# Designing a minibinder for the BsuPI domain protein

The target was a bacterial protein containing an intracellular proteinase inhibitor BsuPI domain.

Target sequence: MGDSDGAHADLVVRKVTVTPIRARSGDPIRIEVVWMHWGELINNYYESTSANVLANGKVVASMLFSYEFGASLGDEYRHTFIWDTKGVAPGEYRIRAEVPLRLDTTPYDNFLDVKEPLVLFPAGAAFPAGEEQGGSAVTENSYWKKL

Starting binder: MNKYQRINEEMQKLGQELEKYLSEEEIKKVLKKVLKKMGYDAVVKPAYRRKGKLVFDINLIIN

Predicted starting complex, target first:
Amino acid sequence: MGDSDGAHADLVVRKVTVTPIRARSGDPIRIEVVWMHWGELINNYYESTSANVLANGKVVASMLFSYEFGASLGDEYRHTFIWDTKGVAPGEYRIRAEVPLRLDTTPYDNFLDVKEPLVLFPAGAAFPAGEEQGGSAVTENSYWKKL
Amino acid sequence: MNKYQRINEEMQKLGQELEKYLSEEEIKKVLKKVLKKMGYDAVVKPAYRRKGKLVFDINLIIN
């Protein structure tokens, strides 16, 4: 962990992509999360933190990383999580991505809920007539959509 | 501070202490083993430097 200047900054989750959005239990689910730094730059400071994906409120994937506050205001960062759904019950799952920070001044935009639920069918099930396997859901933070 | 942030801080401290004694690959194996004892499968990425300190990004597999 680096030196602290005592200032604060924000991470904003801008976009989440879930692929596939319709799958069978046991299929891997790719969740791409895009976030950016919004707020103050803090020279010579970094924080050990995590980016998390939640399904129905439960963390199912986590990436532990180091975030440097002073480098890149407005740059986008990306990570793709793989959720292994082996043993996960069939059903609908609301997906959330979050990037919490200890130095958090505006916590209400460091997460993003995917609008479309992930649907897991039983392992080995045939998809209903007219349904396609897969698909993708893309949710963007509407606050940032104008640019 | 949530538990994943706390786990991350402890893993970075451990890796930085082990740098004196072990190669990067040996450190990654130790980190993986410790995380496994906590109940996590982990992929430890290649190390990099931040302000002179060795740093590891870690993907946790949570079941």

Every structure and outcome here reflects a computational prediction of the interface, and none was measured in a lab.

## The binder's strands and their flanks

In the first step, predicted affinity after N59Y turned out lower than for the starting design. N59, on the binder's third strand, had hydrogen-bonded to target H79, and the variant could not be placed reliably. Tyrosine was probably too long to take over from a short polar side chain.

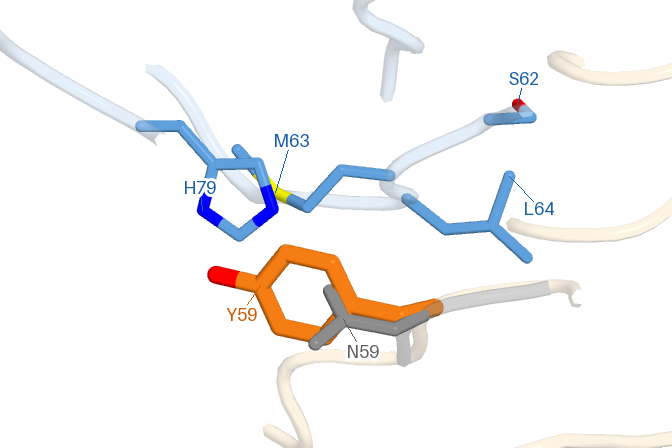
N59Y, overlaid on the earlier pose near target M63 and H79, with the old side chain gray, the new one orange and target residues blue. The close-ups each come from a single predicted structure, whose polar contacts are dashed; the text counts only contacts that most of the models share.

Together, R50Y, D57Y and L60Y made for a much worse predicted binder. R50, on the second strand, had formed a salt bridge with target E68, hydrogen-bonded to S66 and rested against Y46. On the third strand, D57 had lain against target F65, while L60 touched S62 and L64 and paired its backbone with S62. No dependable pose remained, so no one tyrosine could be blamed.

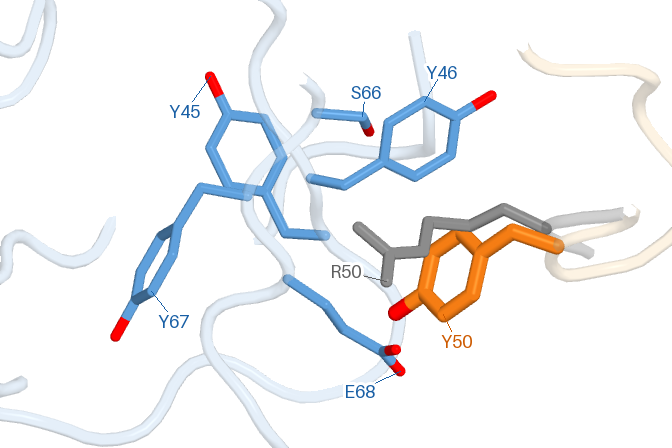
R50Y, overlaid on the earlier pose near target Y46, S66 and E68.

The combination of Q12E, R50D and I62M was computed to be strongly unfavorable. Q12, on the binder's first helix, had only grazed target S48, and I62, in the tail, had covered V60 and A61. The variant's placement was uncertain. Aspartate at 50 may have repelled target E68, but that swap was not isolated.

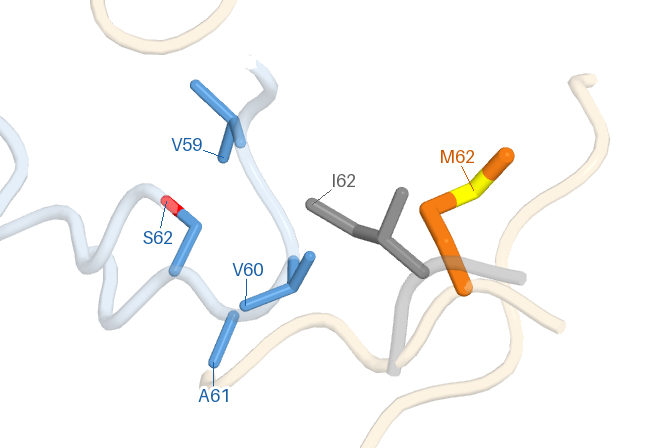
I62M, overlaid on the earlier pose near target V60 and A61.

Computationally, the binder carrying R50Y alone bound comparably to the best design so far, still the starting one. Tyrosine gave up the salt bridge and hydrogen bonds but stayed against target Y46 and E68, and binder Q5 gained contact with target P100. Arginine therefore seemed replaceable, which pointed to D57Y, L60Y or their combination with R50Y as the trouble in the second step. The swap was not kept.

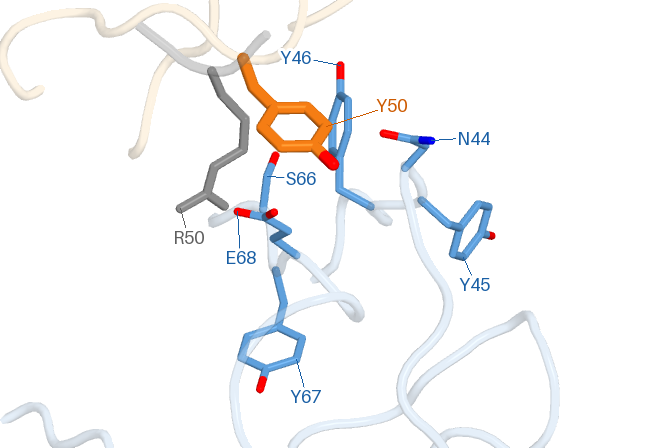
R50Y beside target Y46, S66 and E68.

## The helix near target R102

The E9A variant looked neither better nor worse in the prediction and was set aside. Helix residue E9 had formed a salt bridge with target R102, whereas alanine merely brushed S48. Exposed charge pairs often contribute little because water competes for both partners, which may have applied here.

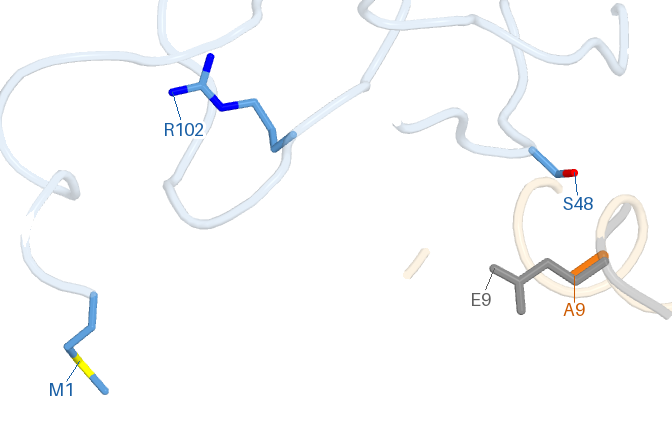
E9A with target S48 and R102.

## The third strand, from target Y46 to V60

Predicted affinity following V55L came out higher, and this became the best design so far. On the third strand, valine had scarcely reached target S66, but the longer leucine settled against Y46. Binder Q5 also gained contact with target P100, while R50 lost a hydrogen bond to S66. Covering an aromatic ring with a nonpolar side chain was the likely benefit.

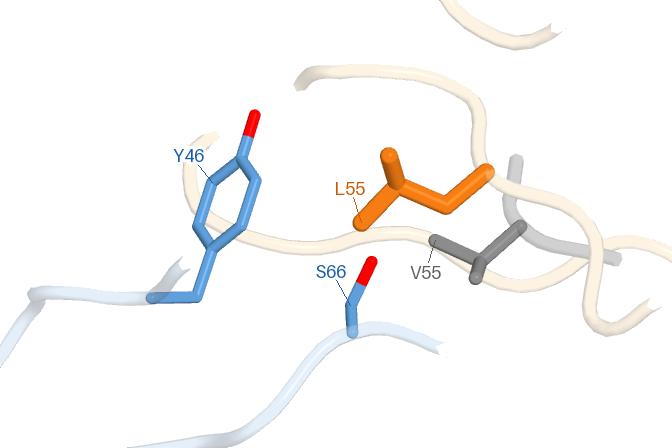
V55L with target Y46 and S66.

Pairing I58V with I62K made for a far poorer modelled binder, with no trustworthy pose. Strand residue I58 had met target L64 through both its side chain and backbone hydrogen bonding, and I62 had covered target V59, V60 and A61. Shortening one nonpolar side chain or charging the other could each have done the damage.

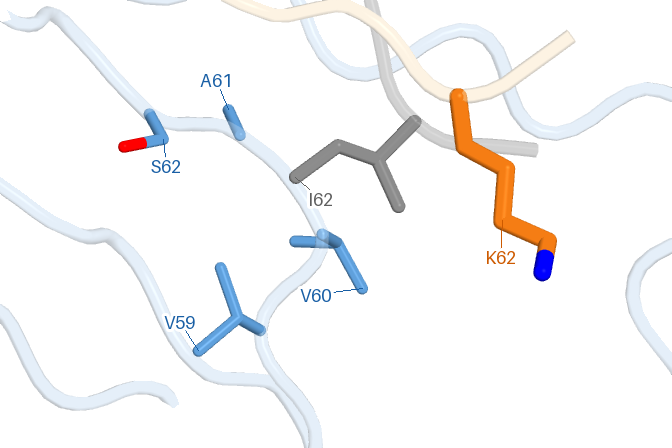
I62K, overlaid on the earlier pose near target V59, V60 and A61.

## The helix face and the hairpin turn

Y4M with K51S was predicted to be unfavorable. Helix residue Y4 had spanned target V59 and S62, while methionine reached only S62. In the turn between the strands, K51 had hydrogen-bonded to target N44 and touched Y46, and serine held neither. Binder R50 also left Y46. New contacts from binder R49 and R50 to target S66, E68 and G70 apparently did not compensate.

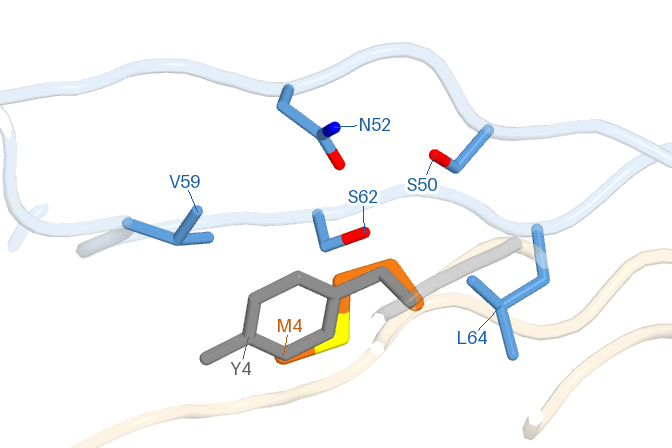
Y4M near target V59, S62 and L64.

In the model, the binder carrying Q16N, K53I and I62M bound less well than the best design so far. Helix residue 16 lost its faint touch on target Y46. Isoleucine at 53, on the third strand, moved onto that ring as binder R50 left it. M62 preserved the tail's contacts, and binder L55 and N59 gained contacts with target S66 and H79. These mixed changes did not explain the decline.

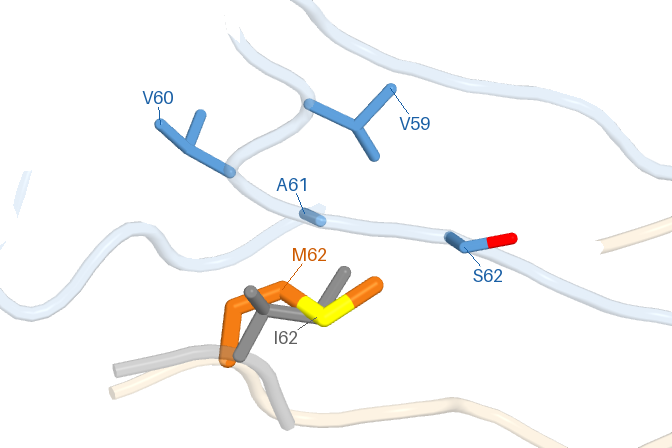
I62M against target V59, V60 and A61.

The I7A variant looked like a weaker binder in the prediction. Helix residue I7 had only skimmed target L64, and alanine made no lasting contact. Around the turn, binder R50 left target Y46, K53 moved onto it, and K51 traded packing on N44 for a salt bridge with E68. Such distant shifts suggested that I7 helped support the binder's own fold.

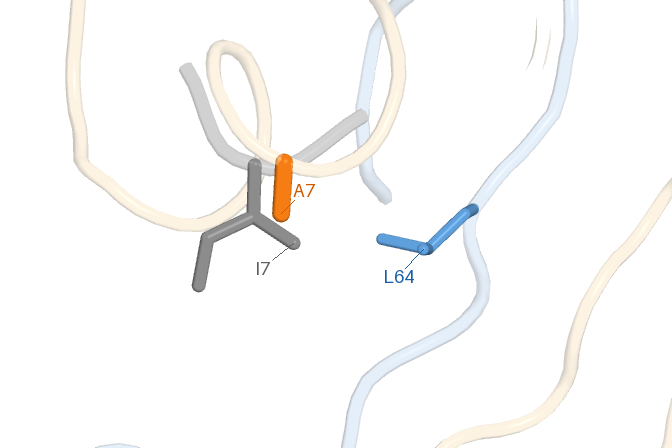
I7A near target L64.

With N8A and E19D, both on the helix, predicted affinity rose, and the pair was carried forward. N8 had hydrogen-bonded to the backbone of target T49 and F65 and touched L64. Alanine gave up those bonds but nestled against S48, T49 and L64. Binder N59 regained its bond to target H79, while Q5 lost T49 and I62 lost V59.

Position 19 had no stable target contact in either form. A snug, helix-friendly alanine was thus the more plausible cause, although neither swap was tested alone.

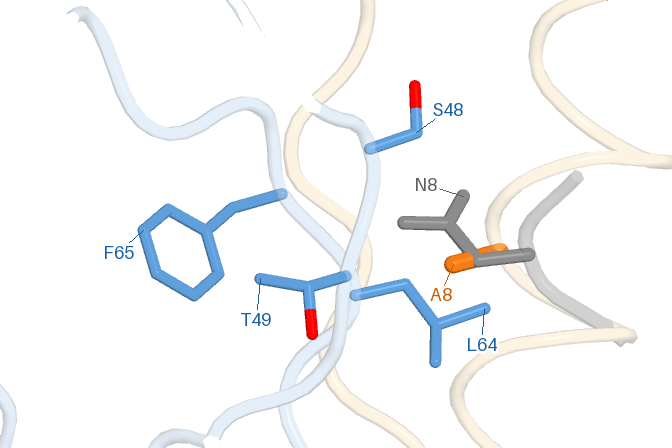
N8A among target S48, T49, L64 and F65.

## The paired strand and its neighbors

D57A with I58V made for a much worse computed binder that could not be positioned with confidence. D57 had rested on target F65 and I58 on L64, and both swaps trimmed side chains in the middle of the strand pairing. I58V had now appeared in two large declines, making it a suspect, though it was never isolated.

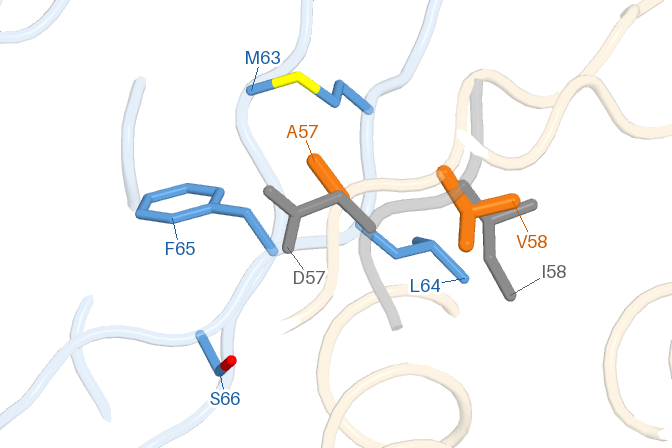
D57A and I58V beside target M63, L64 and F65.

The trio D57E, I58P and L60F was also predicted to be strongly unfavorable, and gave no reliable pose. Binder I58 and L60 had made the backbone hydrogen bonds to target L64 and S62. Proline lacks an amide hydrogen and distorts strands, so it probably broke that pairing. The larger residues at 57 and 60 may have contributed.

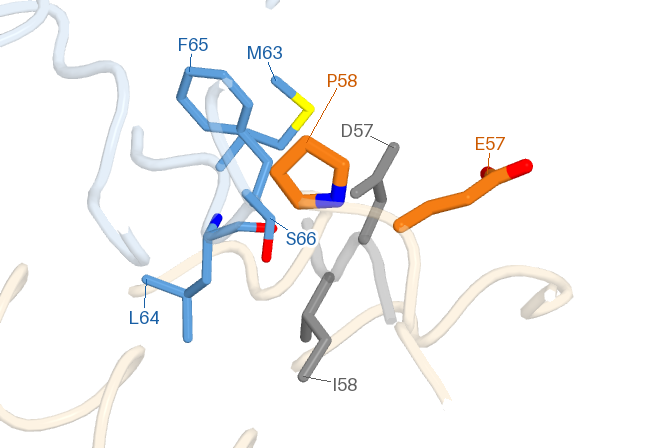
D57E and I58P, overlaid on the earlier pose near target L64 and F65.

Computationally, the binder with K45H and F56Y fell short of the best design so far. Loop residue 45 lost its light touch on target M63 and H79. Strand residue 56 stayed at the fringe of target L64 and F65, and binder I62 regained V59. Such small changes offered no clear explanation.

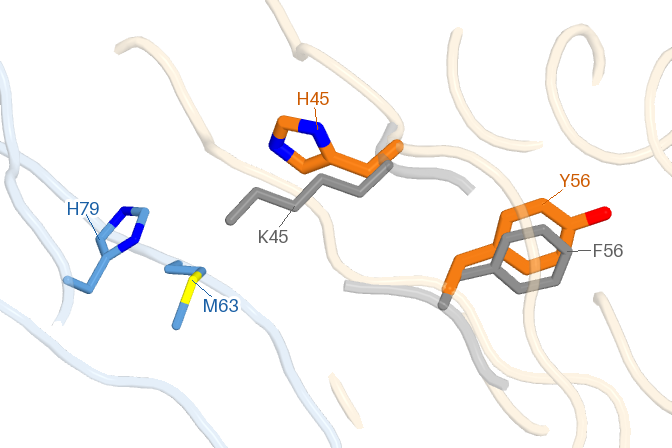
F56Y and K45H, with target M63 and H79.

The variant with K53D, N59D and I61K, all on the third strand, looked like a better binder in the model and became the best design so far. K53 had hardly reached target Y46, whereas aspartate lay against it and formed a hydrogen bond. D59 kept the bond to target H79, and K61 newly grazed I82. Short carboxylates plausibly suited the tyrosine and histidine as hydrogen-bond acceptors, but the credit belonged to the group.

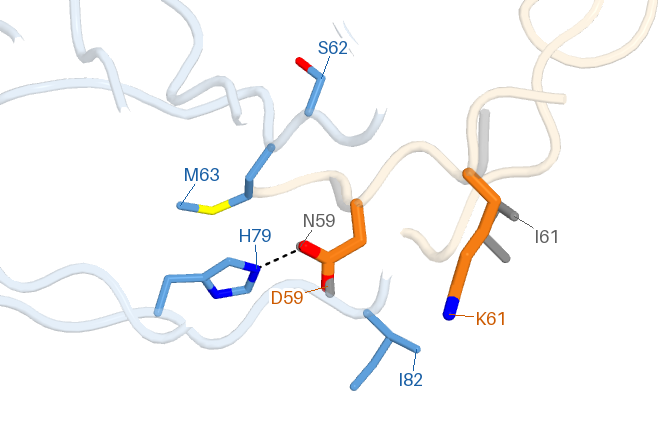
N59D and I61K near target M63, H79 and I82.

Predicted affinity following A47S and F56Y turned out lower. Loop position 47 stayed clear of the target, position 56 again only skirted target L64 and F65, and binder E9 gained contact with target S48. The contacts did not account for the loss. F56Y had featured in two declines, so its hydroxyl may have disturbed the binder's internal packing.

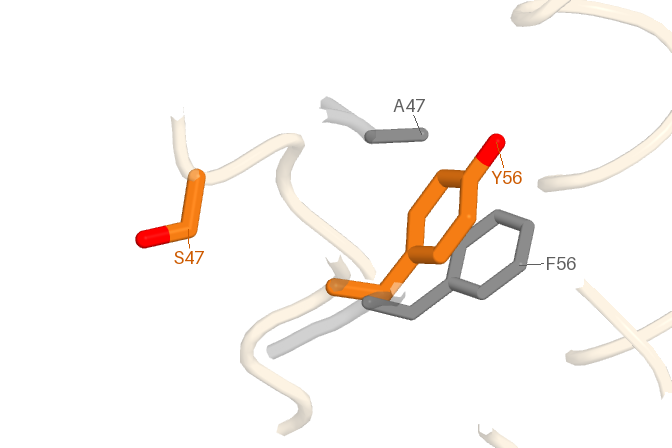
F56Y and A47S, with no target residue close enough to draw.

## The helix and strand around target Y46

Q16I alone made for a far worse predicted binder, with no credible pose. The helix glutamine had made only glancing contact with target Y46, too little to explain so large a drop. Isoleucine, branched close to the backbone, may have fitted poorly there.

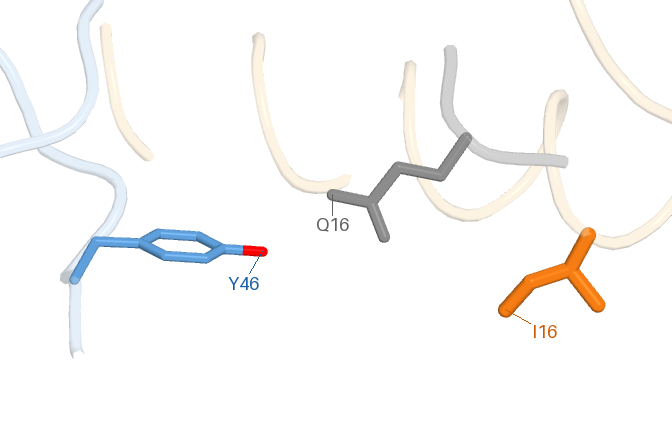
Q16I, overlaid on the earlier pose near target Y46.

Q5I, Y48S and L55W together were computed to be strongly unfavorable. Helix residue 5 still touched target P100, while position 48, on the second strand, lost its slight contact with S66. W55 reached both target Y46 and S66, but binder D53 lost its hydrogen bond to Y46 and R50 lost its hold on E68. The bulky tryptophan may have displaced its neighbors, or losing Y48 may have loosened the hairpin.

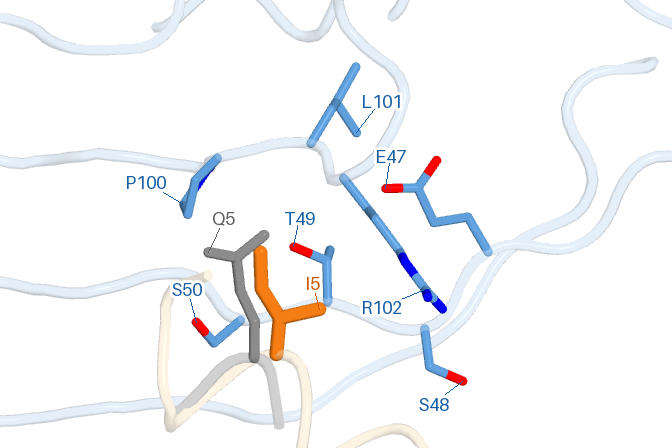
Q5I near target T49, P100 and R102.

## What the target wants from a binder

The best design overall carried N8A, E19D, K53D, V55L, N59D and I61K. It was predicted to bind far better than the start, with a confidently modelled interface.

Final binder: MNKYQRIAEEMQKLGQELDKYLSEEEIKKVLKKVLKKMGYDAVVKPAYRRKGDLLFDIDLKIN

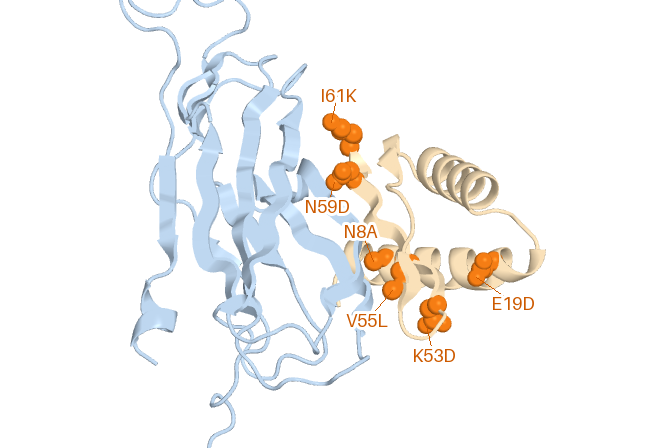
The final complex, with the target pale blue, the binder pale orange and the changed side chains as orange spheres.

The predictions favored an intact strand pairing, with binder I58 and L60 bonded to the backbone of target L64 and S62 and laying their side chains over L64. Alongside them, binder D57 rested on target M63 and F65, and a nonpolar residue at 62 covered V60 and A61. Target H79 seemed to prefer a short polar partner at 59.

At target Y46, the model favored leucine at binder position 55, the only gain traced to a single swap, with aspartate at 53 beside it. On the helix, the preferred design had a small alanine at 8 against target T49 and L64, and retained aromatic Y4 over V59 and S62. The salt bridges from binder E9 and R50 could each be removed with little predicted change.

The clearest swaps to avoid were N59Y, I7A and especially Q16I, each predicted to hurt on its own. Changes at 57, 58 and 60, along with F56Y, I62K, R50D and L55W, were disfavored only in combinations, so those warnings were less certain. Positions 7 and 16 showed that a residue could matter to the prediction while making almost no contact with the target.